# Designing a minibinder against an archaeal protein

The target is the major tropism determinant N-terminal domain-containing protein from an ANME-2 cluster archaeon.

Target sequence: MSRLKEYKHTVPMTNDTTWTSAIPAGYELEKIIFVNSTANAATLDLGTSSGAEDVFEQQVIAASGITTVVINKTFSMLTRQSLYLNDDGAGTWNSTSLTAILLMRRVMI

Starting binder: DEEDEDEEGEFKFEIEIEVEDKNGSDSYEIEMAIFIKNEDEAEEKFDAAIDAVIAFYKENKNAELAIKALEKLMEIFDEIQDEIDEREKEEED

Predicted structure:
Amino acid sequence: MSRLKEYKHTVPMTNDTTWTSAIPAGYELEKIIFVNSTANAATLDLGTSSGAEDVFEQQVIAASGITTVVINKTFSMLTRQSLYLNDDGAGTWNSTSLTAILLMRRVMI
Amino acid sequence: DEEDEDEEGEFKFEIEIEVEDKNGSDSYEIEMAIFIKNEDEAEEKFDAAIDAVIAFYKENKNAELAIKALEKLMEIFDEIQDEIDEREKEEED
Repeated sequence: MSRLKEYKHTVPMTNDTTWTSAIPAGYELEKIIFVNSTANAATLDLGTSSGAEDVFEQQVIAASGITTVVINKTFSMLTRQSLYLNDDGAGTWNSTSLTAILLMRRVMI
Repeated sequence: DEEDEDEEGEFKFEIEIEVEDKNGSDSYEIEMAIFIKNEDEAEEKFDAAIDAVIAFYKENKNAELAIKALEKLMEIFDEIQDEIDEREKEEED
């Protein structure tokens, strides 16, 4: 067994973003750490397809702070999974600039 | 009783994380000492270290420092996992 955890960090994001193949096969997304250096809060949805909110919905990312989001969604173990991050309908992410670190855990059977 | 499963010694990691802000005029150092006995403890200690960086950073409010510190912790975690994996290979026959 070579690795129990993996991670991905992003460049700063200011609008709807697709994390292509972010979750390797055999891994689950454990949590996401959002870093918001702006004075504005954003409200985001995360889904397994464009426009979906099946991972989380209406998550507030606080201004000038770090927000940790614990993920309870179970993903397929057979293929890599892309994730789709969208604002909660505002379309501008309330002029925020966010960086995310995705922490993943290997599924132990 | 046997000793703590670790008669061969503990994994000891003393970690210093140095980060400059993007202007290069200030530098911040985060120093940690992490002692790890086994793989289960490694996972727990890294979760705790991540939480500690986040808590420390909330008072500093420097986003660039927080990102760099977390990235360094992930790199260190990878190195420790590799060392644990090497030890497991040596124990298999």

All structures and binding outcomes here are computational predictions, not measurements.

## Along the two binder helices

The first design changes binder Ile67 to Met and Asp85 to Asn, both in the second helix. Ile67 rests against target Val35 and Thr99, while Asp85 grazes target Met1 and Ser2. The design ranks about level with its parent, the best binder so far, and is set aside. Met67 keeps Val35 but loses Thr99, and Asn85 stays peripheral, suggesting some tolerance at both positions.

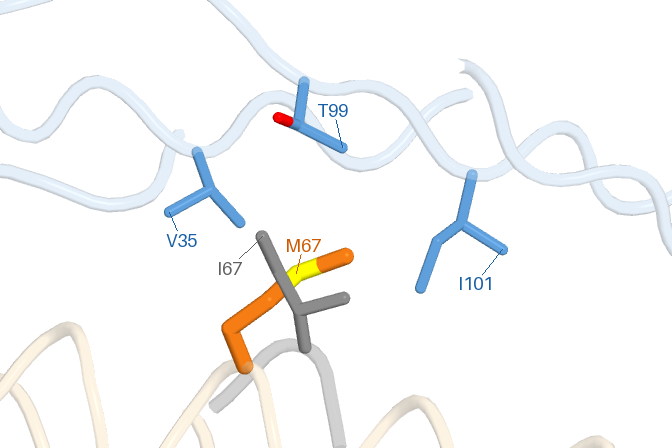
Ile67 to Met beside target Val35, Thr99 and Ile101, with the old side chain gray, the new one orange and target residues blue. Here and below, any dashes link polar atoms that lie close in one sampled model; the discussion ignores those that don't recur across predictions.

Next come Glu43 to Trp and Leu70 to Glu. Glu43, in the first helix, touches target Lys5 and forms a salt bridge with Arg105; Leu70, in the second, covers target Ile33 and Ile101. The pair is predicted to diminish binding, and no reliable bound arrangement emerges. Burying a charge against isoleucines or losing the salt bridge could each be responsible.

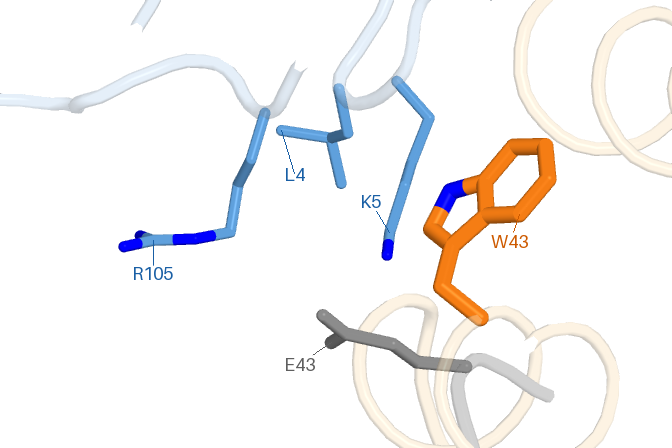
Glu43 to Trp near target Leu4, Lys5 and Arg105.

In the second helix, Met74 to Ala and Phe77 to Asn replace side chains lying against target Tyr7 and Lys5, respectively. Predicted binding hardly moves, so the parent stays. Ala74 still reaches Tyr7 and Asn77 meets target Leu4. Elsewhere, binder Asp85 gains a salt bridge with target Arg3 while binder Glu39 leaves Leu4, so gains and losses may cancel.

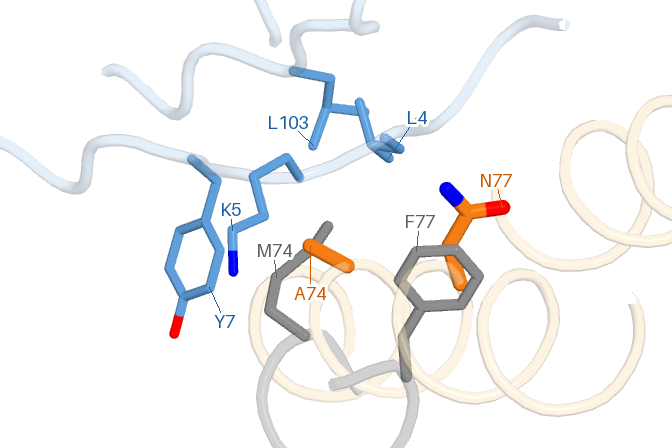
Met74 to Ala and Phe77 to Asn with target Leu4, Lys5, Tyr7 and Leu103.

Ile54 to Lys and Gln81 to Tyr alter one position in each helix. Ile54 leans on target Ile66, whereas Gln81 only brushes target Arg3, Leu4 and Lys5. This design is predicted to bind far better and becomes the parent. Lys54 retains Ile66 and adds a hydrogen bond to target Thr68, Tyr81 lies against Arg3, and binder Tyr57 gains a hydrogen bond to the backbone of target Asn36. Lysine's hydrocarbon stem and polar tip plausibly suit an isoleucine beside a threonine, though either substitution could drive the gain.

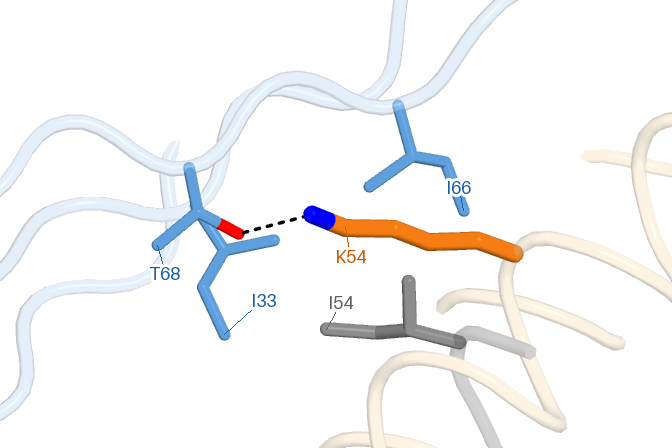
Ile54 to Lys beside target Ile33, Ile66 and Thr68.

## Facing the target's strands

Within the first helix, the next design takes Asp47 to Pro and Ile50 to His. In this parent, Asp47 pairs with the charge of target Lys31 and Ile50 sits on target Ile33. The result ranks far lower, with no dependable placement on the target. Proline probably disrupts the helix, and histidine brings polarity to a hydrophobic contact.

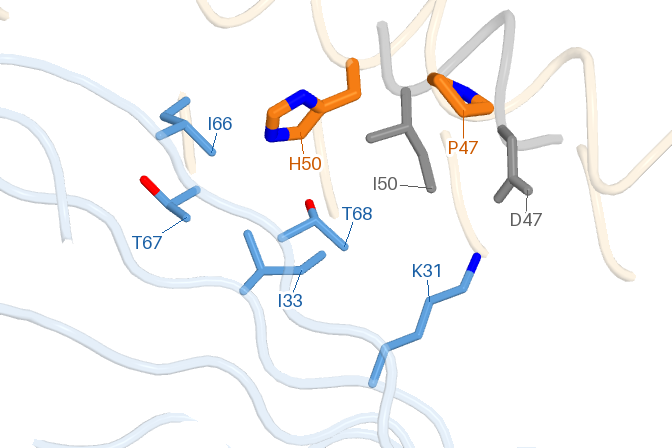
Asp47 to Pro and Ile50 to His with target Lys31, Ile33, Ile66 and Thr68.

Ile50 to Leu revisits the contact with target Ile33, alongside Ile67 to Phe at the contact with target Val35 and Thr99. Together they are predicted to diminish binding sharply. Leu50 touches target Ile33 and Thr68, while Phe67 keeps Thr99 and trades Val35 for target Ile101. These contacts do not explain so large a loss, although side-chain shape may matter here as well as hydrophobicity.

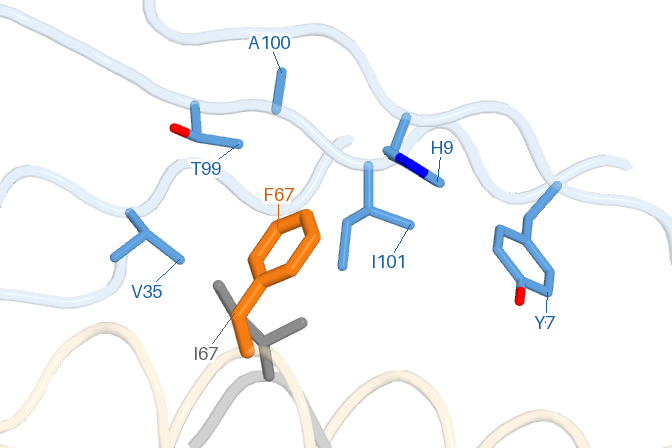
Ile67 to Phe among target Tyr7, His9, Val35, Thr99 and Ile101.

Another design combines Leu70 to Trp with Asp78 to Gln. Leu70 nestles against target Ile33 and Ile101, and Asp78 skims target Arg3, Leu4 and Lys5. It is predicted to bind far worse, and its position on the target is uncertain. Tryptophan may be too bulky for the space leucine fills, but a contribution from Gln78 cannot be excluded.

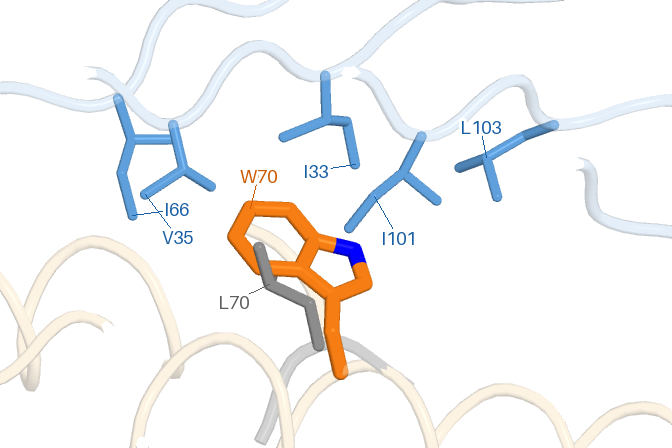
Leu70 to Trp with target Ile33, Val35, Ile66, Ile101 and Leu103.

Glu71 to Val changes a residue touching target Tyr7, and Asp78 to Glu lengthens the acid loosely adjoining target Arg3 through Lys5. The ranking is essentially unchanged, and neither is kept. Val71 still meets Tyr7, while Glu78 only grazes target Lys5, Glu6 and Tyr7. The charge at binder position 71 appears dispensable in this parent.

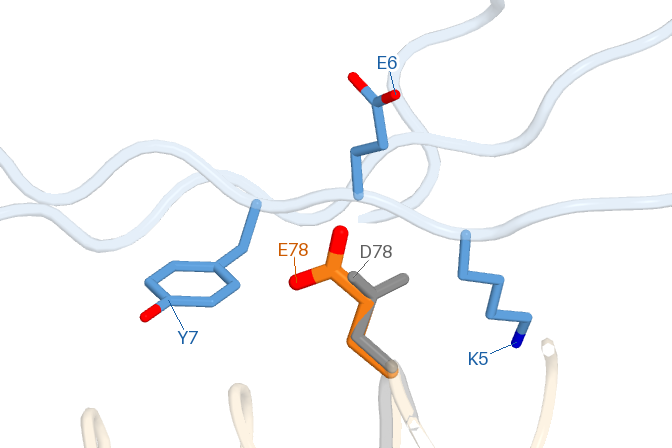
Asp78 to Glu near target Lys5, Glu6 and Tyr7, with the old binder superimposed on the new pose.

Phe46 to Met and Met74 to Ile approach target Leu103 from different helices. Both old residues contact it, and Met74 now also touches target Ile101. The substitutions are predicted to boost binding and pass into the new parent. Met46 and Ile74 each span target Leu4 and Leu103, with Ile74 also reaching target Glu6. Binder Asp78 settles against Leu4 and hydrogen-bonds to its backbone. A closer fit around these leucines may outweigh the new proximity of like charges on binder Glu71 and target Glu6.

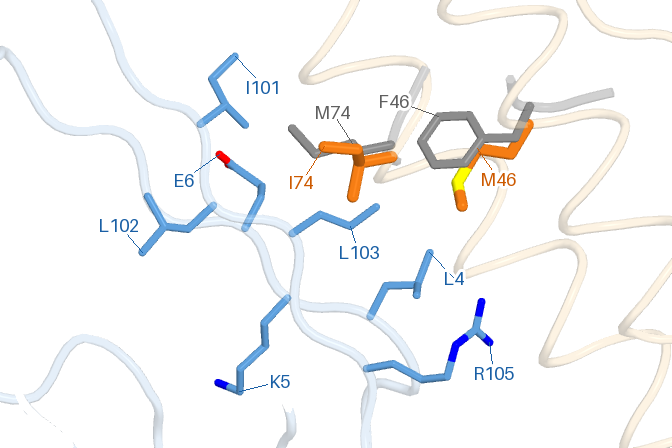
Phe46 to Met and Met74 to Ile around target Leu4, Glu6, Ile101 and Leu103.

## Behind the interface and at its ends

Phe35 to Leu, in the binder's third strand, accompanies Leu73 to Ile in its second helix. Neither old residue consistently touches the target. The design ranks alongside the parent, which stays. The replacements also remain out of steady contact, probably explaining the indifference, although binder Lys54 loses its hydrogen bond to target Thr68.

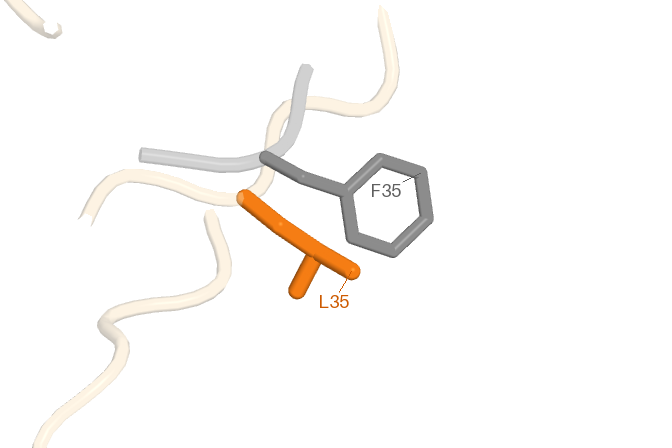
Phe35 to Leu, with no target residue near enough to show.

Met46 to Val and Tyr57 to Leu follow. Met46 contacts target Leu4 and Leu103; Tyr57 lies across target Ser64, Gly65 and Ile66 and hydrogen-bonds to the Asn36 backbone. This binder ranks much lower and cannot be placed with confidence. The shorter side chains may fail to reach their partners at either end of the first helix.

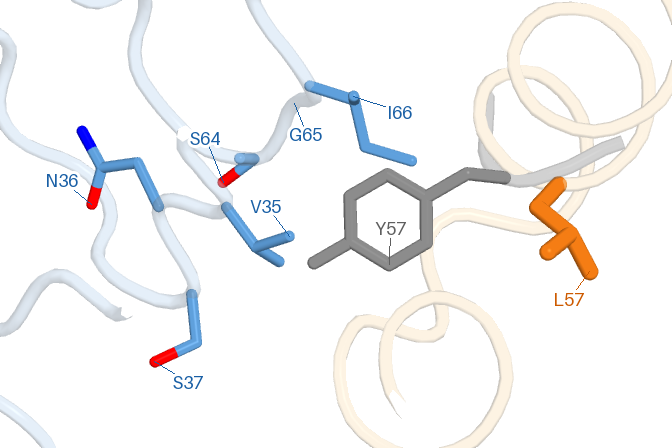
Tyr57 to Leu beside target Val35 through Ser37 and Ser64 through Ile66.

Phe77 to Tyr and Asp78 to Tyr face the target's N-terminus. Phe77 just brushes target Leu4, while Asp78 touches target Ser2 and Leu4 and hydrogen-bonds to Ser2 and the backbone of Arg3 and Leu4. The design is predicted to bind worse. Tyr77 hydrogen-bonds to target Glu30 and Tyr78 to the backbone of target Met104. Both rings meet target Leu103, which binder Met46 no longer touches. The new contacts apparently do not repay those given up.

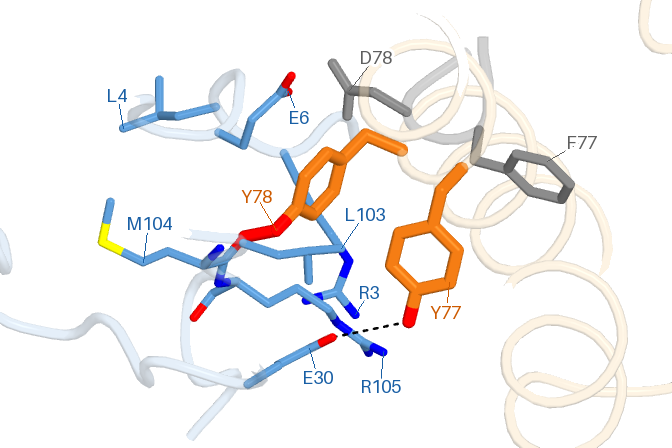
Phe77 to Tyr and Asp78 to Tyr with target Arg3, Leu4, Glu6, Glu30, Leu103 and Met104.

The next design pairs Ile30 to Leu with Tyr81 to Ile. Ile30, in the third strand, has no lasting target contact, and Tyr81 rests on target Arg3 and Leu4. It ranks higher and becomes the parent. Ile81 keeps the same partners and Leu30 stays off the interface, so the contacts leave the gain unexplained. A subtler fit or better packing within the binder is possible.

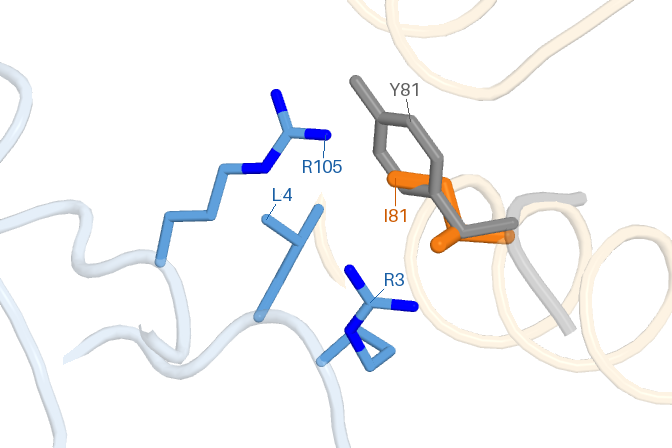
Tyr81 to Ile near target Arg3, Leu4 and Arg105.

## The target's loops and neighboring sheet

Glu39 to Asp shortens an acid that forms salt bridges with target Arg3 and Arg105, and Tyr57 to Phe removes the hydroxyl from the residue bonded to the backbone of target Asn36. Predicted binding holds steady, and the parent is retained. Asp39 scarcely reaches Arg105, while Phe57 spreads over target Val35 through Ser37 and Ser64 through Ile66. This suggests that the ring matters more than its hydroxyl, and that these salt bridges are not essential.

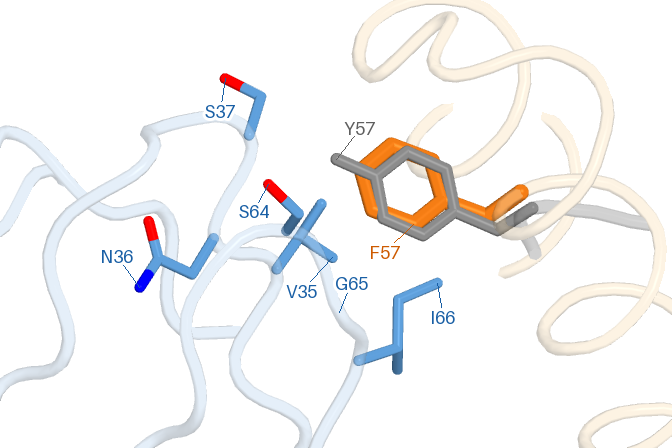
Tyr57 to Phe with target Val35 through Ser37 and Ser64 through Ile66.

Tyr57 to Glu replaces the ring lying over target Ser64 through Ile66, while Phe77 to Gly removes the one grazing target Leu4. The combination is predicted to bind much worse, and no convincing complex results. Glutamate cannot supply a flat aromatic face, and glycine may destabilize the second helix.

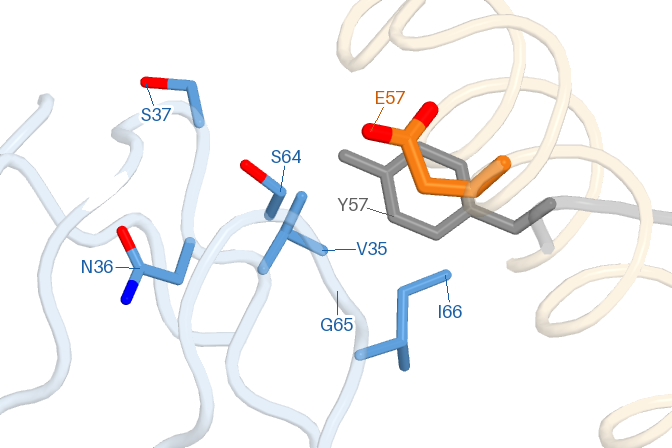
Tyr57 to Glu near target Val35 through Ser37 and Ser64 through Ile66.

Met46 to Gln and Leu70 to Lys alter the residues covering target Leu4 and Leu103, and target Ile33 and Ile101, respectively. The design ranks far below the parent, with its bound orientation unresolved. Both substitutions put polar groups where the target offers hydrocarbon, probably making them costly to bury.

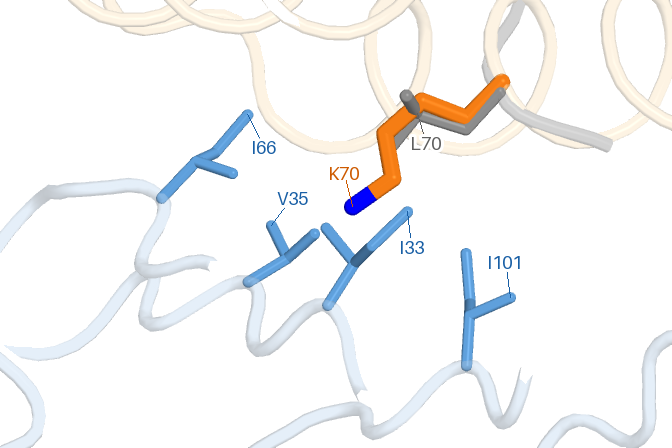
Leu70 to Lys beside target Ile33, Val35, Ile66 and Ile101, with the variant superimposed on the parent's pose.

## What the target favors

The best design carries Ile30 to Leu, Phe46 to Met, Ile54 to Lys, Met74 to Ile and Gln81 to Ile, the last by way of Tyr. It is predicted to bind far better than the starting binder, with a confidently modelled interface.

Final binder: DEEDEDEEGEFKFEIEIEVEDKNGSDSYELEMAIFIKNEDEAEEKMDAAIDAVKAFYKENKNAELAIKALEKLIEIFDEIIDEIDEREKEEED

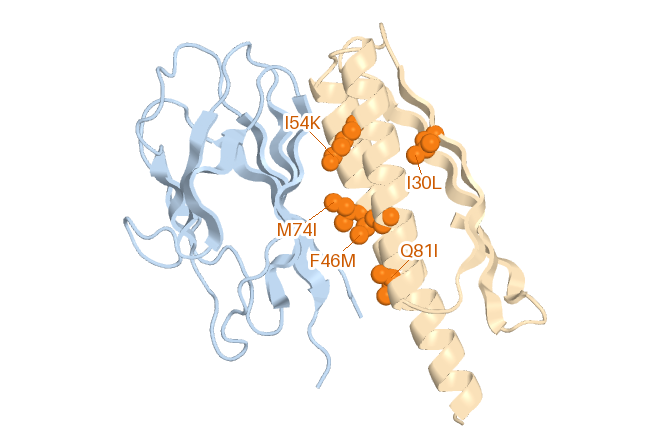
The final complex, with the target pale blue, the binder pale orange and side chains that differ from the start as orange spheres.

The predictions favor medium-sized hydrophobic side chains across the target's sheet: binder Met46 and Ile74 on target Leu4 and Leu103, binder Ile50 and Leu70 around target Ile33, and binder Ile67 on target Val35 and Thr99.

Around that core, they favor an aromatic ring at binder position 57 and Lys54 beside target Ile66 and Thr68. At the target's N-terminus, binder Asp78 supplies hydrogen bonds and Ile81 a compact nonpolar contact. Binder Glu43 and Asp47 complement target Arg105 and Lys31, respectively.

The predictions disfavor designs with polar or oversized residues in the core, no ring at position 57, tyrosines at both 77 and 78, or proline or glycine in the helices. Because every design changes a pair of residues, these preferences are firmer for the combinations than for any single substitution.